The target is a SnoaL-like polyketide cyclase from Micromonosporaceae: MGIEDNKAIVKRAYLEGLNRRDMSIIRECFAPNYVNYFPAGEGEVHGIDDFTTVLKQFLDAFTDLTFTVEDLFAEGDKVVLRWSARGIHTGDYRGIPPTTVVPATGREISFSATDIYHVSNGQIIEEWNTMDGWDILHQMGIVRSNAHAAS

The starting design is a 73-residue helical minibinder: MSSKELFRKLRKRFRRLLREAKESPDPKNALLAIAHSFLSAFEFFERNGVSDEEVREAVREAKAIYDAVRREQ

A model of the two together, with the target as the first chain:
Amino acid sequence: MGIEDNKAIVKRAYLEGLNRRDMSIIRECFAPNYVNYFPAGEGEVHGIDDFTTVLKQFLDAFTDLTFTVEDLFAEGDKVVLRWSARGIHTGDYRGIPPTTVVPATGREISFSATDIYHVSNGQIIEEWNTMDGWDILHQMGIVRSNAHAAS
Amino acid sequence: MSSKELFRKLRKRFRRLLREAKESPDPKNALLAIAHSFLSAFEFFERNGVSDEEVREAVREAKAIYDAVRREQ
């Protein structure tokens, strides 16, 4: 597959999959043995079943959560996507991967990442995630000193 | 945004996350996860046309952390 096809798969995952909360689109775009390397906790989510589970939990924390494709470029079998997202914190936020629980605050939350996708045979097989989970918690009113005291 | 601008923003995020990780309940695992993800991102920029000393330094920084933390696990 060419570079433009690889970019289209990643773009579709965000605009049709995430924005419409359509896990069938997610399962089309991502390989069954897909791995996401998150910069938090254990860091790794293995397999599309586990990924869709934690993704649904993450999305369920928000209403009107909308992802925007800000930059998209590729070289060989790698795609780089800079995305931003904005939504209202209306449910339990557990993180991705899950690490804590923050009950709904009603706050508007915005965040972004620049992620790297490995595309093979028309599907995403690996992702290096750069999302800043601490920034999200700070926006929800969680301060580090309180978080450490609670643990 | 240019590739270089994007790299610099990503590097600033990397350094901020490293500082936060040192204060986390599990600093070793947090540092490992951060270094793993960002090393791959920086290597992509290095290989794909953002190949200057600033990018090479970021690759070395991330790799040193990744290797050091993994060795102690």

The site is a stretch of the target's sheet and the loops beside it. The binder's first helix runs from target F73 and R82 past T114 to the loop holding T130 and D132. Its second helix lies across target P39, Y37, W128, I116 and V80, reaching E75. All structures and binding changes here come from computer prediction, with nothing measured in the lab. Each mutant is built from the working design, the best so far, and compared with it.

F45->L is predicted to weaken binding. Binder F45, in the second helix, has no steady contact with the target, yet with leucine there the complex cannot be modelled with confidence. The contacts do not explain this, and the starting design stays.

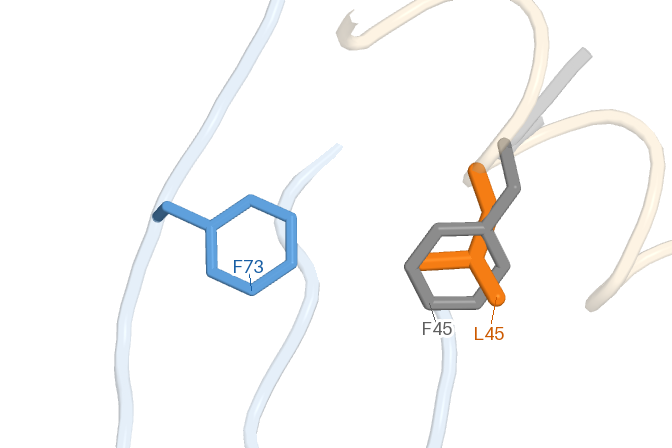
F45->L near target F73, laid onto the earlier pose, with the old side chain gray, the new one orange and the target blue. These views use one predicted model apiece and draw its polar contacts as dashes; only those that persist from model to model count as bonds in the text.

The expected effect on affinity of E20->R with A33->R is beneficial. In the first helix, binder position 20 trades a salt bridge with target R144 for one with D132, still resting on W134. In the second, R33 keeps the alanine's contact with target P39, leaves A40, and reaches G43 and the backbone of G41, where it hydrogen bonds. Binder I34 loses touch with P39. Arginine suits both an acidic partner and an exposed loop backbone, so either substitution could be responsible. Both enter the working design.

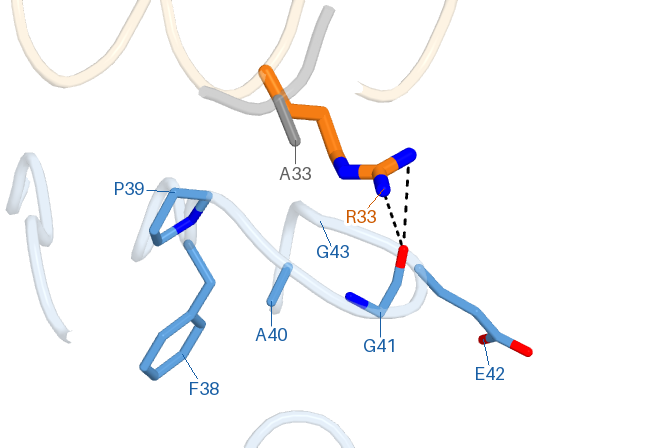
A33->R beside the target loop from F38 to G43.

When N48->I is introduced, the modelled complex is tighter. Both side chains lie against target E75 at the end of the binder's second helix. A glutamate has a nonpolar stem beneath its charge, and isoleucine may cover that better than asparagine does. Binder R47 now sits near target K78, a like charge, but the mutant comes out ahead regardless and I48 is kept.

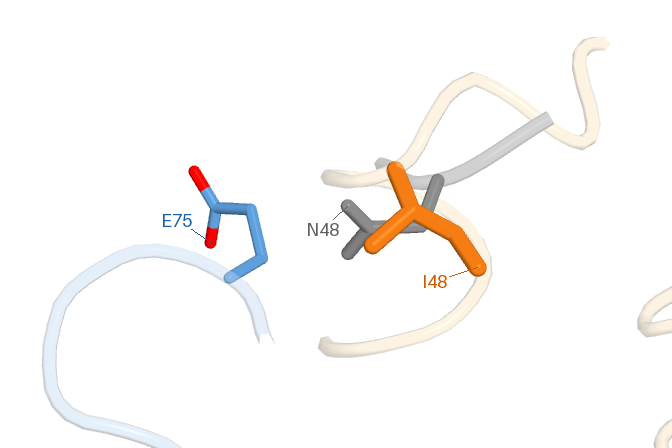
N48->I against target E75.

E23->K with F38->Y pushes predicted binding neither up nor down. Binder K23 gives up the glutamate's salt bridge to target R144 and finds no regular partner. Binder Y38 sits on target T130 as the phenylalanine did, adding a hydrogen bond to its backbone. Both changes may be minor, or they may cancel. Neither is kept.

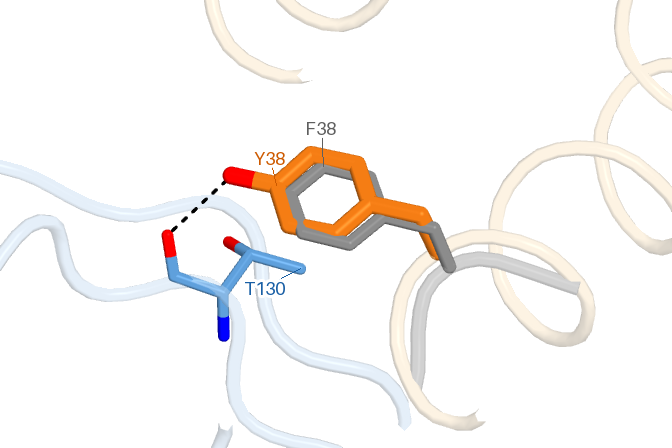
F38->Y next to target T130.

With L10->G, R13->Y, R16->Y and S40->A in place, predicted binding is much weaker than for the working design. No reliable pose emerges, so we can only consider what is removed: L10's packing on target T114 and T130, R13's hydrogen bonds to the S112 and T130 backbone, R16's salt bridge with D132, and S40's contact with W128. Glycine also tends to destabilize a helix. This mutant cannot tell us which loss matters most, and it is dropped.

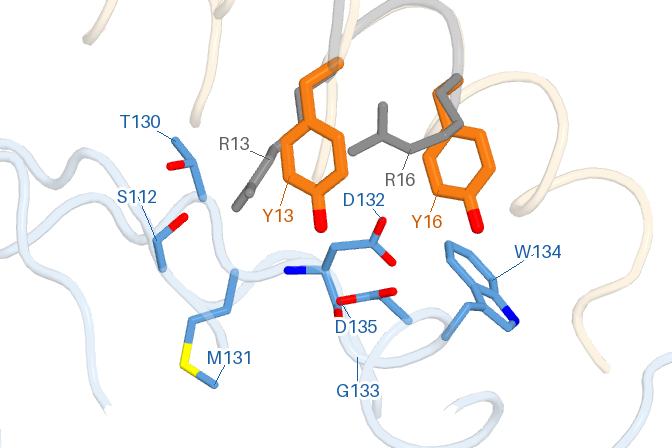
R13->Y and R16->Y laid onto the earlier pose, near target S112 and T130 through D135.

R13->Y alone is predicted to weaken binding severely. Again the binder has no dependable placement, so this substitution is enough to reproduce the previous collapse. Arginine's flexible chain ends in several hydrogen bond donors that can bridge the backbone of target S112 and T130, which a stiff ring with one hydroxyl probably cannot do. R13 stays.

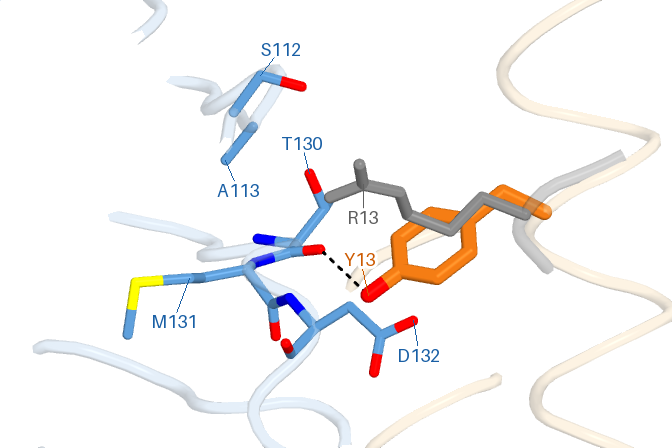
R13->Y among target S112, A113, T130, M131 and D132.

For R16->K, no effect on affinity is expected. Lysine forms the same salt bridge with target D132, suggesting that either positive side chain serves at this point on the binder's first helix. With nothing gained, R16 remains.

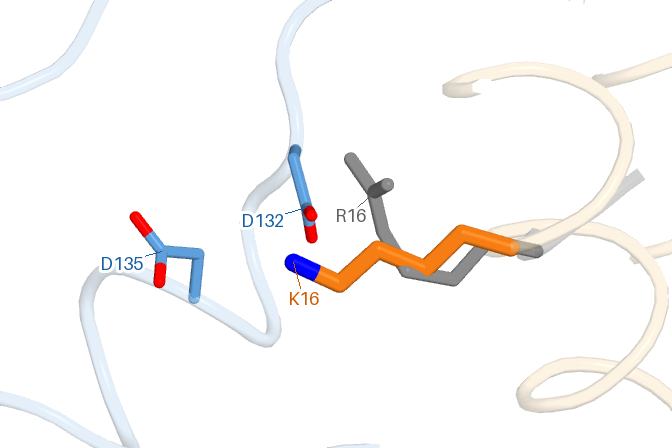
R16->K near target D132 and D135.

When F38->L is introduced, the predicted complex is far weaker. Binder F38 packs against target T130, and the leucine mutant yields no trustworthy pose. Since tyrosine preserved that packing, the likely requirement is the size and flat shape of an aromatic ring, beyond simple hydrophobicity. F38 is retained.

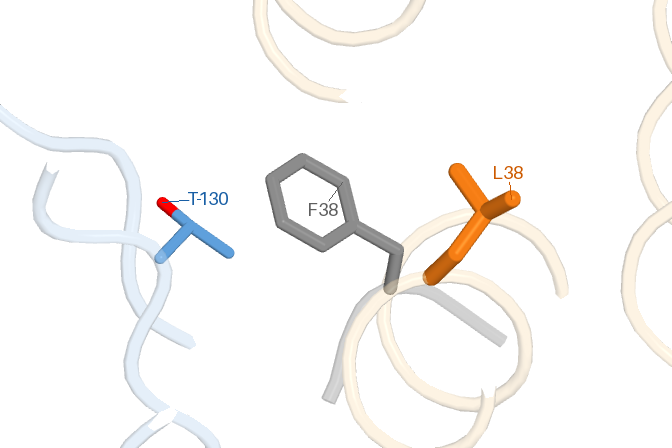
F38->L beside target T130, laid onto the earlier pose.

L6->I with F44->H pushes predicted binding sharply downward. Binder I6 keeps the leucine's contacts with target F73, R82 and T114 and adds D71. Binder F44 had spread over target F73, A74, E75, K78 and V80, whereas the smaller, more polar histidine reaches only K78 and V80. Binder E23 also loses its salt bridge to target R144. The shrunken contact at 44 is the natural suspect, though it is not tested alone. The pair is discarded.

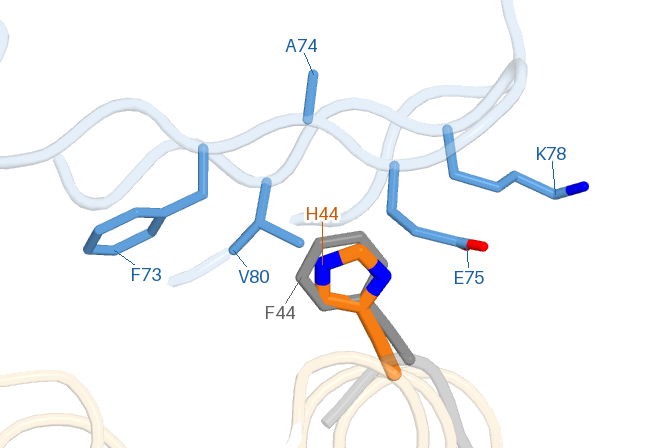
F44->H over target F73, A74, E75, K78 and V80.

With M1->F in place, predicted binding is about the same as for the working design. The binder's first residue hydrogen bonds to target D71 through its backbone, which needs no particular side chain. The ring adds packing on target R82, while the bridge from binder E23 to target R144 disappears. M1 stays.

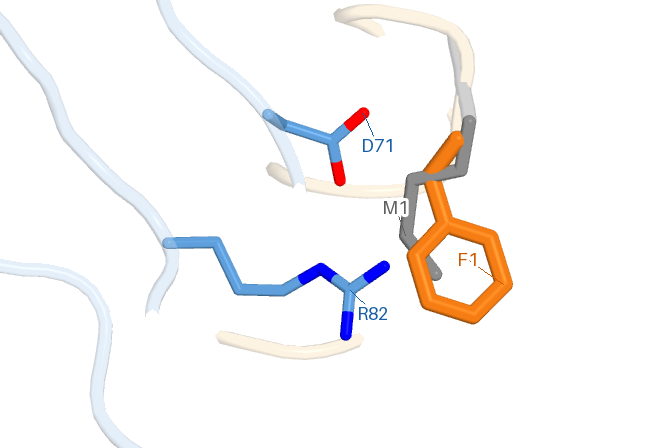
M1->F near target D71 and R82.

Together, L6->I, L17->M, S40->V and E72->L are predicted to improve binding. Binder L17 touched only target D132, but the longer, flexible methionine also reaches P39, M131 and W134. Binder V40 adds target I116 to the serine's contact with W128, putting a nonpolar group between hydrophobic partners, and binder S37 now leans on W128 too. I6 gains target D71 and loses T114, while position 72, in the third helix, stays off the interface. Fuller packing at 17 and 40 is a plausible explanation, but no single substitution can be credited. All four join the working design.

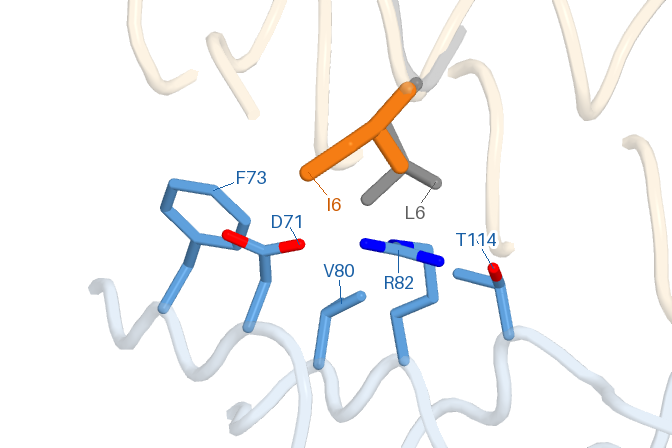
L6->I among target D71, F73, V80, R82 and T114.

The effect of R20->Y on affinity is expected to be negligible. Tyrosine still packs on target W134 but cannot form the salt bridge with D132, and binder I34 regains contact with target P39. That bridge seems dispensable here, perhaps because binder R16 also pairs with D132. The working design keeps R20.

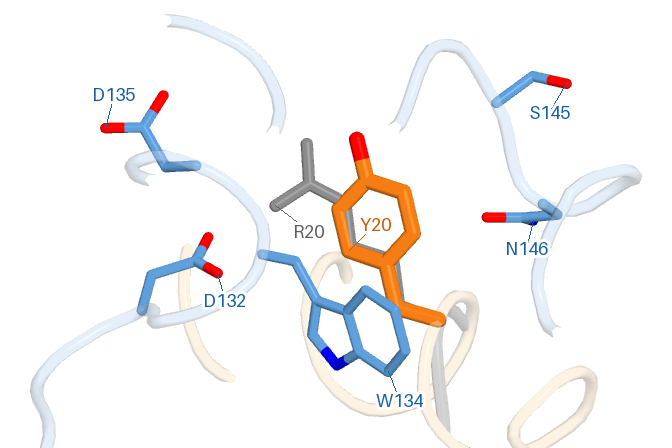
R20->Y near target D132, W134, D135, S145 and N146.

When M1->F, I6->T, F38->Y and F44->L are introduced, the modelled complex is weaker. Binder F1 loses its hold on the target, and T6 exchanges packing on target F73 for hydrogen bonds to D71 and R82. Y38 again bonds to the target T130 backbone. L44 picks up target I116 but abandons F73, A74 and E75. Elsewhere, binder E5 pairs with target R82, binder K9 brings a like charge against that same arginine, and binder S37 loses its contacts with target Y37 and W128. The new polar bonds apparently fail to repay the lost packing, notably on F73, and the mutant is set aside.

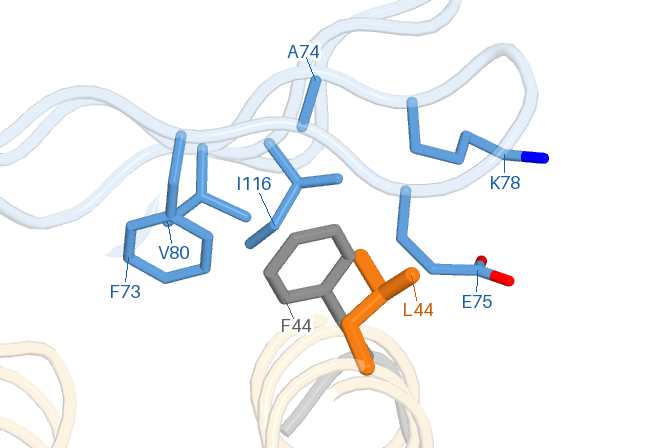
F44->L among target F73, A74, E75, K78, V80 and I116.

The combination of R13->Q, E23->F, R33->N and H36->L pushes predicted binding downward. Binder Q13 still bonds to the target T130 backbone but no longer to S112. N33 keeps only target P39, losing the bond to G41, and L36 packs on target Y37 and W128 without histidine's hydrogen bond to W128. Binder L10 slips off target T130, and binder S37 loses its bond to target Y37. There is new packing, including binder F23 on target W134 and R144, but it seems not to offset so many lost hydrogen bonds. None of these is adopted.

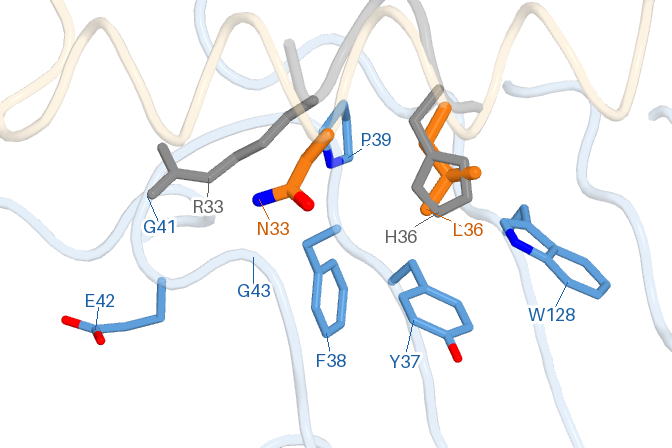
R33->N and H36->L near target Y37, F38, P39, G41, E42, G43 and W128.

With R13->F and F38->I in place, predicted binding is far weaker than for the working design. Binder F13 lies against target P39, T130 and D132 but has no side-chain donors to replace arginine's, and I38 no longer holds T130. The whole binder shifts, breaking contacts from its M17 to target D132, R33 to P39 and H36 to Y37. This agrees with the single substitutions at 13 and 38, though the blame cannot be divided. The working design stands.

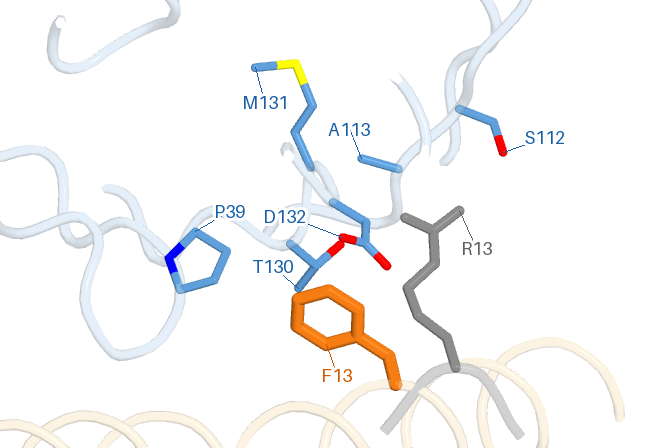
R13->F near target P39, S112, A113, T130, M131 and D132.

I48->V is predicted to have no real effect on binding. Valine still rests on target E75, although binder S3 loses contact with target F73. A slightly smaller branched, nonpolar side chain appears sufficient, and I48 stays.

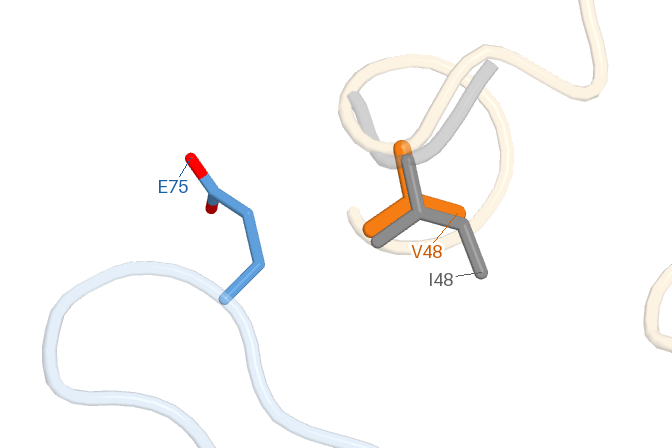
I48->V against target E75.

For E23->R with F45->A, no change in affinity is expected. Binder E23 only grazes target N146 and A147; arginine packs on N146, and binder P25 meets target H148. Alanine at binder 45 gives up only a faint contact with target V80. Tolerance of so small a residue, albeit in a different background, argues against simple loss of bulk as the explanation for F45->L. Neither substitution is carried forward.

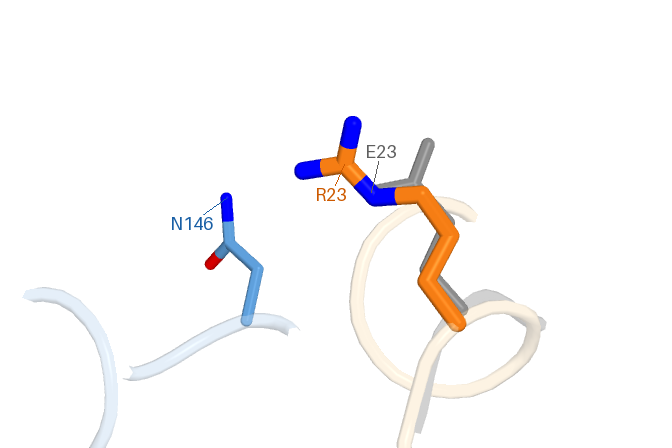
E23->R beside target N146.

When H36->E and F45->W are introduced, the predicted complex is weaker. Binder E36 hardly reaches target Y37 and W128, losing histidine's packing and hydrogen bond, while W45 settles on target V80. The hydrogen bond to the target G41 backbone passes from binder R33 to N29. A charged carboxylate is probably a poor match for these aromatic neighbours, though the tryptophan may also contribute. The mutant is rejected.

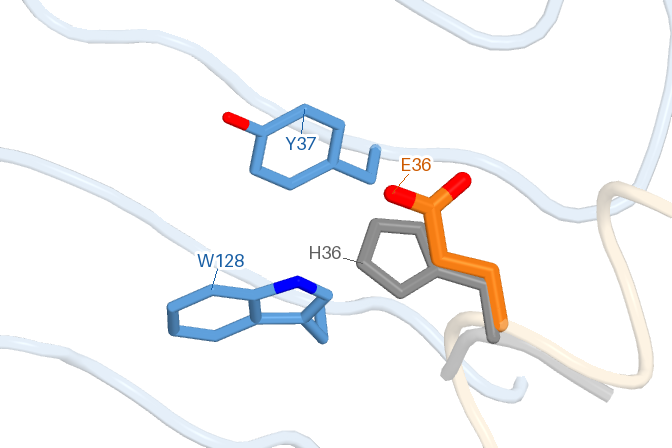
H36->E near target Y37 and W128.

The best design overall carries L6->I, L17->M, E20->R, A33->R, S40->V, N48->I and E72->L. It has a confidently modelled interface and is predicted to bind far better than the starting design.

Its sequence is: MSSKEIFRKLRKRFRRMLRRAKESPDPKNALLRIAHSFLVAFEFFERIGVSDEEVREAVREAKAIYDAVRRLQ

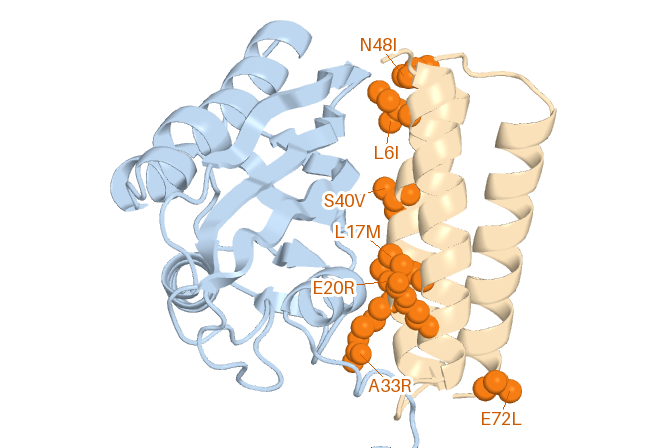
The whole final complex, with the target pale blue, the binder pale orange and side chains that differ from the start as orange spheres.

The predictions favor a binder anchored around target T130, with arginine at position 13 bonding to the S112 and T130 backbone and an aromatic ring at 38 packing on T130. These have the clearest support from single substitutions. So do a positive side chain at binder 16, facing target D132, and a branched nonpolar one at binder 48, on target E75, where arginine and lysine, or isoleucine and valine, do about equally well.

Combined mutants suggest the rest: phenylalanine at binder 44 across target F73 to V80, leucine or isoleucine at 6 on F73, methionine at 17 reaching M131 and W134, valine at 40 on I116 and W128, histidine at 36 beside Y37 and W128, and arginine at 33 along the G41 loop. Binder positions 1, 20 and 23 look more forgiving. The predictions disfavor aromatic rings at 13, aliphatic side chains at 38 and, less certainly, smaller residues at 44 or an acid at 36. Leucine at 45 also fares poorly, for reasons the interface does not reveal.